# Tuning an antibody Fv against an ArsR family regulator

The target was a bacterial transcriptional regulator of the ArsR family. The binding site covered a mostly helical surface and a short loop joining two of its helices.

Target sequence: MNQVTALDSKLDALADPTRRAIVELLVQQPHRASDLADATGVTRSRMSKHLRILLDAGIARDERPAHDARSRVFHLQPDAMNDMRRWLEQLQQQWDAQLQSFKEHVERQAE

Starting Fv: VH: EVQLLESGGGLVQPGGSLRLSCAASGFTFSDYTMAWVRQAPGKGLEWVSLLAVYKDLTYYADSVKGRFTISRDNSKNTLFLQMNRLRVEDTAVYFCVRQRKPSGKYFDLWGRGTLVTVSS VL: DIQMTQSPSTLSASVGDRVTMTCRASQTIEDYLAWYQQKPGKAPKLLIYQASNLQSGIPSRFSGSGSGTEFTLTISSLQPDDVATYYCQQYYGEYTFGLGTKVEIK

Predicted complex (target, then binder):
């Protein structure tokens, strides 16, 4: 998959305020789906759908203890936000450069 | 005493607005998910809206989405339901409810209800 | 939405009778089911949560059972104080309630 498609999936996944809340909770510690549902107020069926979207976007991963397959624990993927962070930083740098170039143009005109 | 007390109900014309309040006492209000459930006269119960503990995330039944807004003021231990563009089918007793914790999406504390009548 | 069907709609029994009422879900809700009692002019009161767990302060004559799509509420020995309408509620998906079973004493 190209870089634009991967970024699009993450942006789509995080457009939902409930999924952003889930990610923020997972930043604090790993959680089971039931813990996330209790905190965010969503139903079990809606939480399963939200977690599927986060898994498919590569933002979250799940872990099942080998002995206890009944209990899935969800974690943030390491580096899940890096491509979004770099994209935002690149946009900010481009914008700053455009503003600086415009400022220098205006200042030269005033001379 | 642990209790919930609703107010703000009344008679309103279709298209009108009302704001319901629910005063909570006897528990740490900010620790609980809160909701509204309604009951049309002589009918069963219908969930309306829910406000979660985490960052006050809000959820609405499809029948009220876009017209009703749930909110709370933790400093006043008060839950609100702003009801806009009211319809005749919104006529009901509205109950303020507390969701049981730690592990429930069911309601262990109910207020007495406040009647909303939407009629020309 | 998950539809909840309660039966019977009205139930008449004598004091001391064993009373049973049912709640059916249109799809599996596992054990995500609660039962409420509502007396006329009053708010509902939680009786049973998670299909079978008795809420604190509720008399032991009340019990719940079932999983998946079929659930029952039983009153082992009906008392005059039990005259009420009983509602089931699922919380597996978007919250829905049954239409209620009205219990009367004949």

Every structure and binding verdict here came from computation, and none from experiment. Numbering runs sequentially along each chain rather than following an antibody scheme. Each step was compared with the reference, meaning the best design up to that point.

## The first two heavy-chain loops and CDR-L3

Step 1, heavy T33N in CDR-H1, was computed to be favorable. The starting Fv could not be placed reliably on the target, whereas the variant docked with heavy Asn33 just grazing target Gly41. So faint a contact hardly explained the gain. This design became the reference.

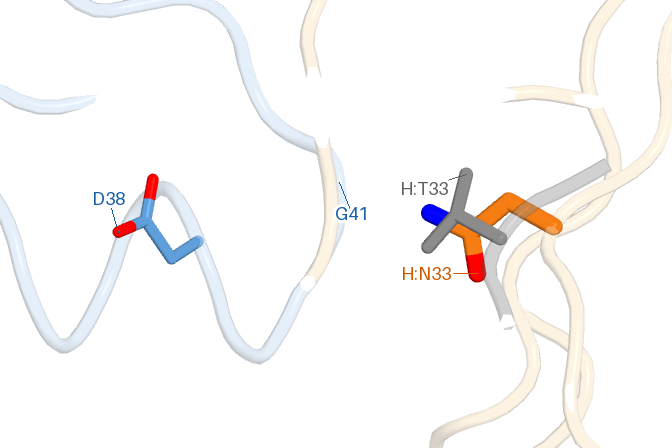
Heavy T33N with target Asp38 and Gly41; close-ups show the old side chain in gray, the new one in orange and target residues in blue. Dashes in these pictures mark polar contacts in a single prediction; the text goes by what most predictions agree on, which may be fewer bonds.

In step 2, heavy V53P + light G93E, predicted affinity was higher, and both changes were kept. Neither valine nor proline at heavy 53, in CDR-H2, held a steady contact. In CDR-L3, light Gly93 had only brushed target Thr43 and Ser45, while Glu93 formed salt bridges with target Arg46 and Lys49. Heavy Tyr59 also gained a hydrogen bond to target Thr18, and heavy Lys105 one to the backbone of target Ala37. An acid suited that basic patch, though the two changes could not be credited separately.

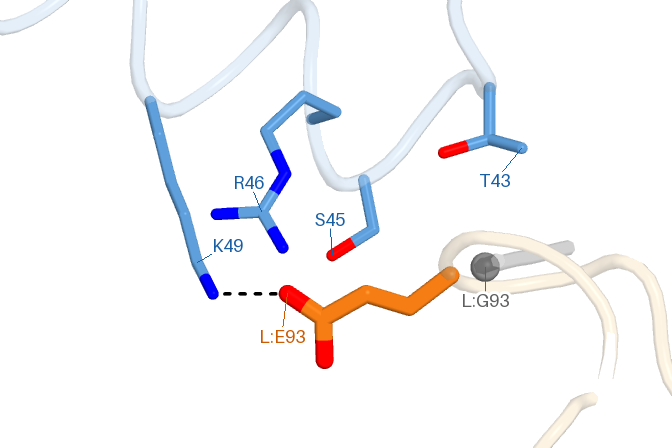
Light G93E with target Thr43, Ser45, Arg46 and Lys49.

Step 3, heavy Y59D in CDR-H2, was predicted to be harmful. The tyrosine had lain against target Thr40, Gly41 and Val42, hydrogen bonding to target Thr18 and the Thr40 backbone. Aspartate kept none of this, probably being too short and too polar for the uncharged loop. A new bond from the heavy Ser103 backbone to target Asp38 did not compensate.

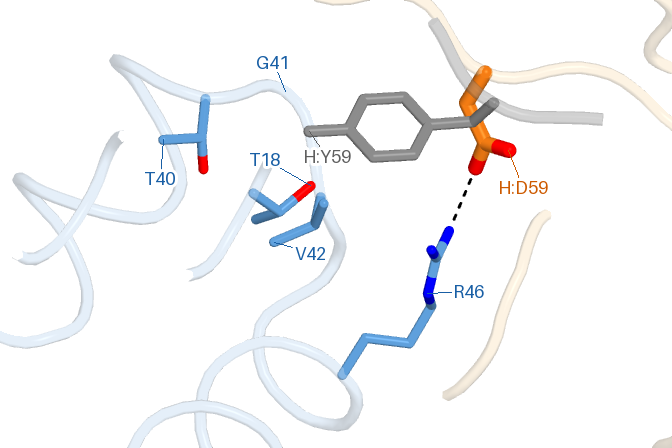
Heavy Y59D with target Thr18, Thr40, Gly41, Val42 and Arg46.

Predicted affinity was also lower in step 4, heavy Y54A. This CDR-H2 tyrosine had rested on target Ala21 and Leu25. Alanine instead touched target Ala39 and made a backbone hydrogen bond with it. Despite several new contacts elsewhere, uncovering the hydrophobic patch seemed to cost more than was gained.

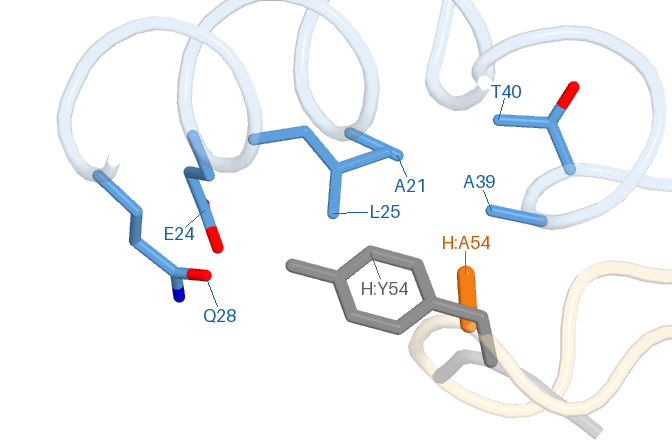
Heavy Y54A with target Ala21, Glu24, Leu25, Gln28, Ala39 and Thr40.

## CDR-L3 and the neighboring heavy-chain loops

Step 5, light E93M, was predicted to be severely damaging. Glutamate had paired with target Arg46 and Lys49, and with methionine the model no longer found a dependable pose. A long, greasy side chain was presumably a poor neighbor for those two positive charges.

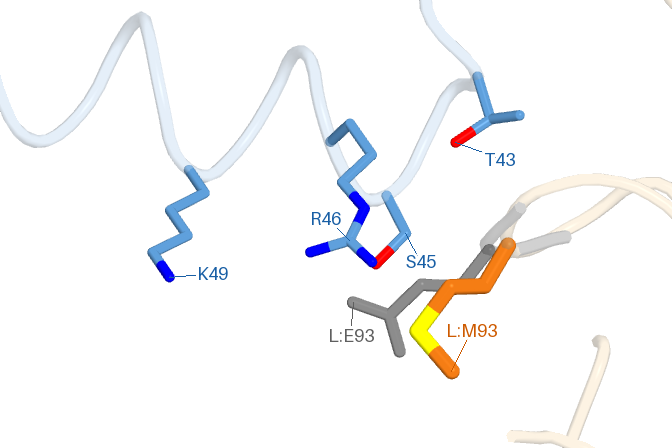
Light E93M with target Thr43, Ser45, Arg46 and Lys49.

Heavy A52H, step 6, was computed to be strongly unfavorable. This CDR-H2 alanine had sat at the edge of contact with target Thr40 and Gly41, and histidine left the docking uncertain. There may have been no room for a ring so close to the target loop.

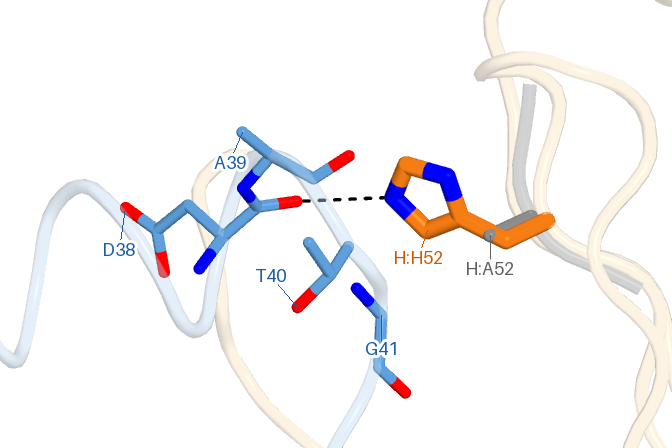
Heavy A52H with target Asp38, Ala39, Thr40 and Gly41.

Step 7, heavy K105Y + light E93G, was predicted to be tolerated, with no real gain, so the reference stayed. In CDR-H3, heavy Lys105 had bonded to the backbone of target Ala37; tyrosine leaned on target Ala37 and Thr43 and bonded to target Asp38. Light Gly93 gave up both salt bridges and only skimmed target Thr43 and Ser45. The new tyrosine contacts may have offset that loss, or glycine may simply have been easier to accommodate than methionine. Either way, the salt bridges were not indispensable.

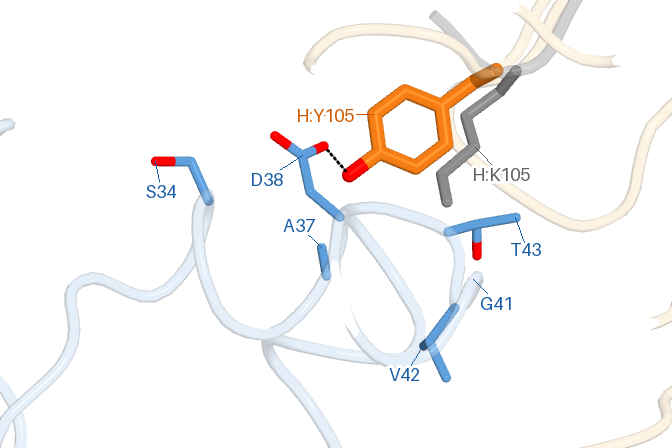
Heavy K105Y with target Ser34, Ala37, Asp38, Gly41, Val42 and Thr43.

With heavy Y54H in step 8, predicted affinity was lower. Histidine still reached target Ala21 and Leu25 and added a backbone hydrogen bond with target Ala39, so lost contacts did not account for the drop. Read alongside the alanine result, it suggested that the patch preferred tyrosine's larger, more hydrophobic ring.

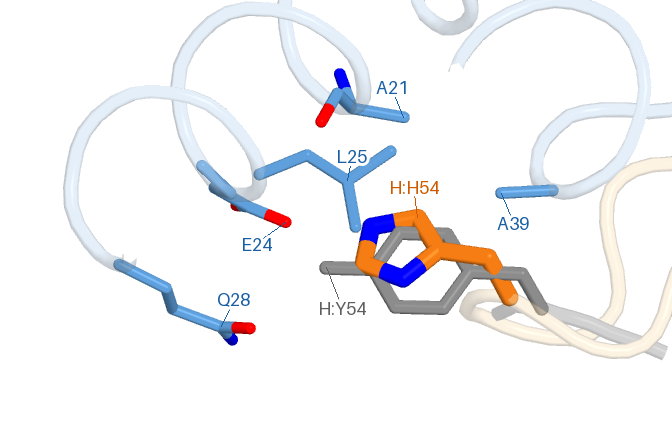
Heavy Y54H with target Ala21, Glu24, Leu25, Gln28 and Ala39.

Step 9, heavy A52L + light Y92W, was predicted to be very harmful. Heavy Ala52 had been close to target Thr40 and Gly41, while light Tyr92 had lain against target Ser45 and shared a backbone hydrogen bond with it. The variant had no reliable pose. Crowding at heavy 52 would fit the histidine result, but either enlargement could have been responsible.

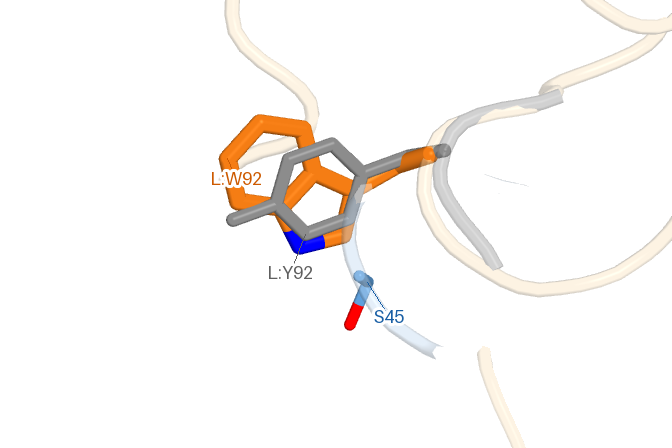
Light Y92W laid onto the earlier design's pose, with target Ser45.

Light E93W, step 10, was likewise computed to be highly unfavorable. The acid that had paired with target Arg46 and Lys49 was gone, and the Fv could not be placed with confidence. Since glycine had been tolerated in step 7, albeit with a second change, hydrophobic bulk looked like a bigger problem here than missing charge alone.

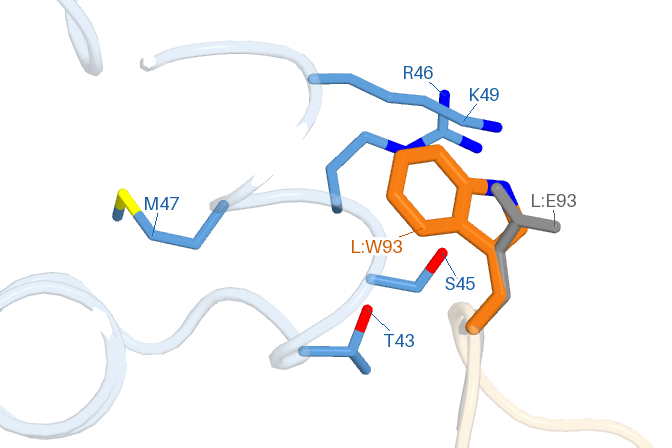
Light E93W laid onto the earlier design's pose, with target Thr43, Ser45, Arg46, Met47 and Lys49.

## The heavy chain around the target loop

Step 11, heavy Q99R in CDR-H3, was predicted to be advantageous and became the reference. Glutamine had made no lasting contact, whereas arginine lay against target Gly41 and hydrogen bonded to the backbones of target Ala37 and Gly41. Its length and multiple hydrogen bond donors plausibly suited the carbonyls exposed at the helix end. Heavy Lys105 traded its bond to target Ala37 for contact with target Arg44, heavy Ser103 gained a backbone bond to target Asp38, and heavy Leu57 left target Pro17.

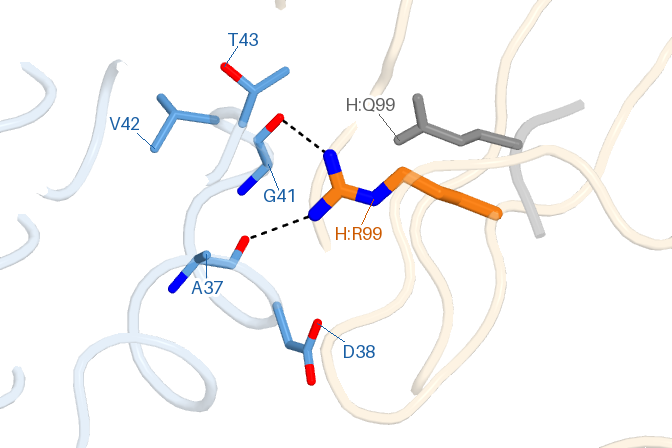
Heavy Q99R with target Ala37, Asp38, Gly41, Val42 and Thr43.

Predicted affinity was far lower in step 12, heavy N33M. By now heavy Asn33 was bonding to the backbone of target Asp38; methionine merely pressed against target Asp38 and Gly41. Heavy Arg99 lost its bond to target Ala37, and heavy Tyr54 and Lys105 each lost a contact. The longer, nonpolar side chain apparently disturbed its neighbors as well.

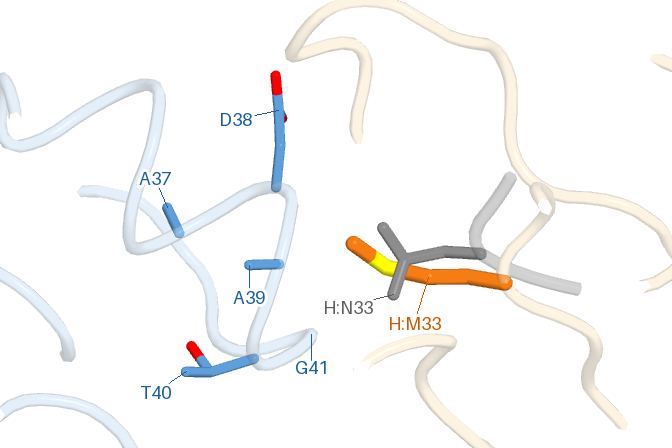
Heavy N33M with target Ala37, Asp38, Ala39, Thr40 and Gly41.

Step 13, the reversion heavy N33T, was predicted to be harmless but no better, so asparagine stayed. Threonine preserved the bond to the backbone of target Asp38, although heavy Lys105 and light Tyr32 shed some packing. Either small polar residue seemed adequate at this stage, which suggested that the benefit in step 1 had depended on the surrounding sequence.

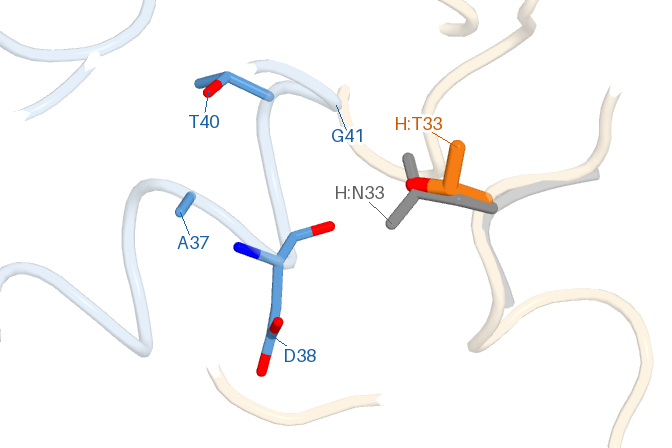
Heavy N33T with target Ala37, Asp38, Thr40 and Gly41.

Heavy Y59F, step 14, was computed to be unfavorable. Phenylalanine still covered target Thr40, Gly41 and Val42, but could not bond to target Thr18 or the Thr40 backbone. Heavy Tyr54 also lost touch with target Glu24. As the change removed only a hydroxyl, those hydrogen bonds very likely mattered in addition to the ring.

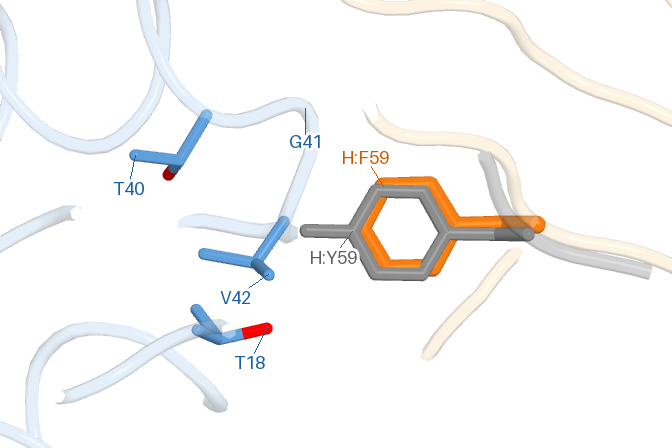
Heavy Y59F with target Thr18, Thr40, Gly41 and Val42.

Step 15, heavy A52P + light E30D, was predicted to be damaging. Heavy Ala52 had rested on target Thr40, and proline touched target Gly41 too, while light 30 in CDR-L1 made no steady contact in either form. Heavy Leu57 regained target Pro17, and heavy Tyr54 lost target Glu24. Proline may have distorted CDR-H2, but its effect was not isolated.

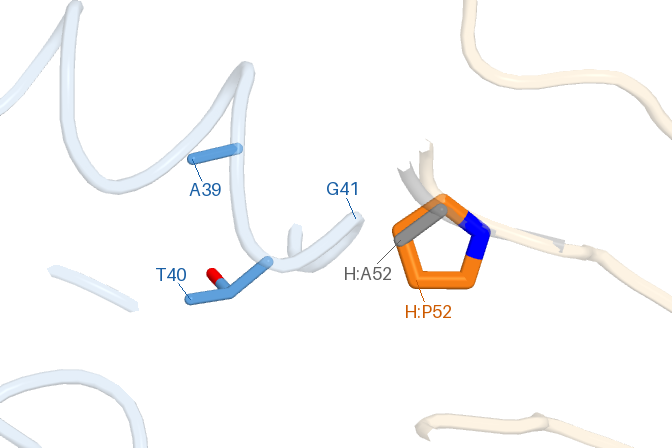
Heavy A52P with target Ala39, Thr40 and Gly41.

## CDR-L1 and CDR-H3 beside target Arg44

Step 16, light Y32K, was predicted to be tolerated without improving on the reference. Tyrosine had lain against target Arg44, and lysine made no steady contact, so that packing probably contributed little.

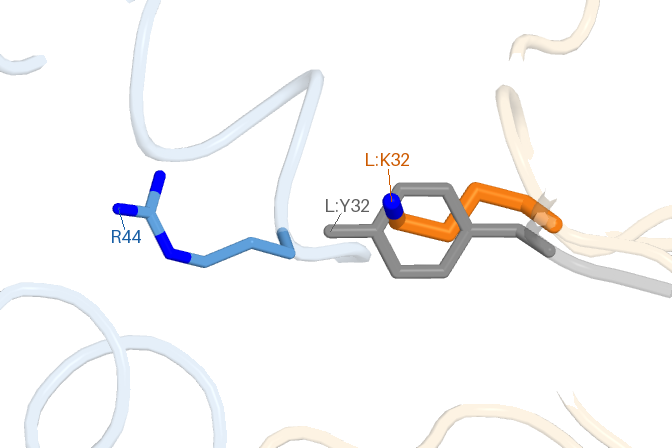
Light Y32K with target Arg44.

Step 17, heavy S103D + heavy K105G, was predicted to be helpful, and both changes entered the reference. Heavy Ser103 had bonded to target Ser34 and, through its backbone, to target Asp38. Aspartate instead rested on target Ser34 and formed a salt bridge with target Arg44. Heavy Lys105 had touched target Thr43 and Arg44, whereas glycine made no steady contact. Light Tyr92 gained a backbone bond to target Ser45. Adding an acid and removing a positive charge beside an arginine could each have helped.

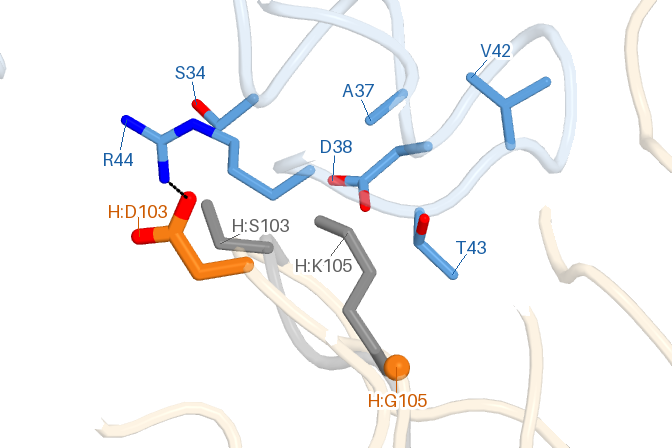
Heavy S103D + heavy K105G with target Ser34, Ala37, Asp38, Val42, Thr43 and Arg44.

In step 18, heavy D103T, predicted affinity was about the same, and aspartate was retained. Threonine lost the salt bridge and only brushed target Ser34, Asp38 and Arg44. The bridge therefore seemed dispensable, hinting that removing heavy Lys105 had mattered in the previous step, though that change was never tested alone.

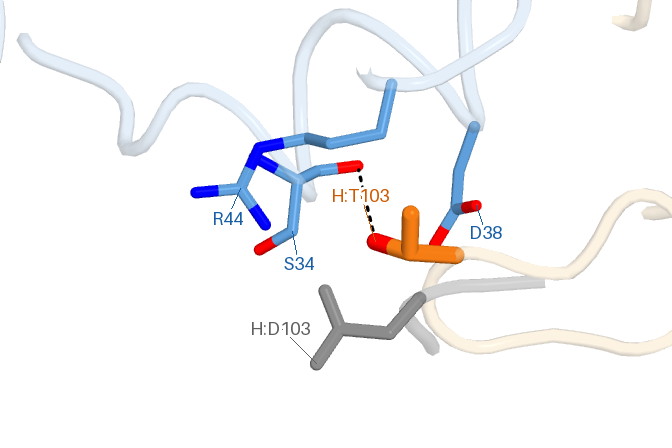
Heavy D103T with target Ser34, Asp38 and Arg44.

## What the target asked of a binder

The best design came from step 17 and carried heavy T33N + V53P + Q99R + S103D + K105G with light G93E. It had a confidently modelled interface, and its predicted affinity was far higher than that of the starting Fv.

Final Fv: VH: EVQLLESGGGLVQPGGSLRLSCAASGFTFSDYNMAWVRQAPGKGLEWVSLLAPYKDLTYYADSVKGRFTISRDNSKNTLFLQMNRLRVEDTAVYFCVRRRKPDGGYFDLWGRGTLVTVSS VL: DIQMTQSPSTLSASVGDRVTMTCRASQTIEDYLAWYQQKPGKAPKLLIYQASNLQSGIPSRFSGSGSGTEFTLTISSLQPDDVATYYCQQYYEEYTFGLGTKVEIK

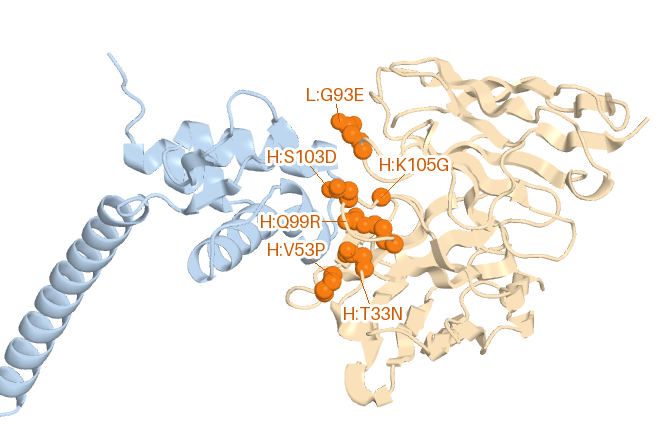
The final complex, with the target in pale blue, the binder in pale orange and side chains that differ from the start as orange spheres.

The predictions favored a heavy chain that gripped the backbone in and around the target's Gly41 loop. That meant arginine at heavy 99, a small polar residue at heavy 33, and tyrosine at heavy 59, complete with its hydroxyl. Heavy 54 did best as a tyrosine covering target Ala21 and Leu25, and heavy 52 as a compact alanine.

The target's basic residues were well matched by acids. Light Glu93 met target Arg46 and Lys49, light Glu94 also paired with Arg46, and heavy Asp103 met target Arg44, with glycine nearby at heavy 105. Even so, some salt bridges could be given up, and light 32 appeared permissive. What the predictions argued against most strongly was bulk at heavy 52, methionine at heavy 33 and large hydrophobic side chains at light 93.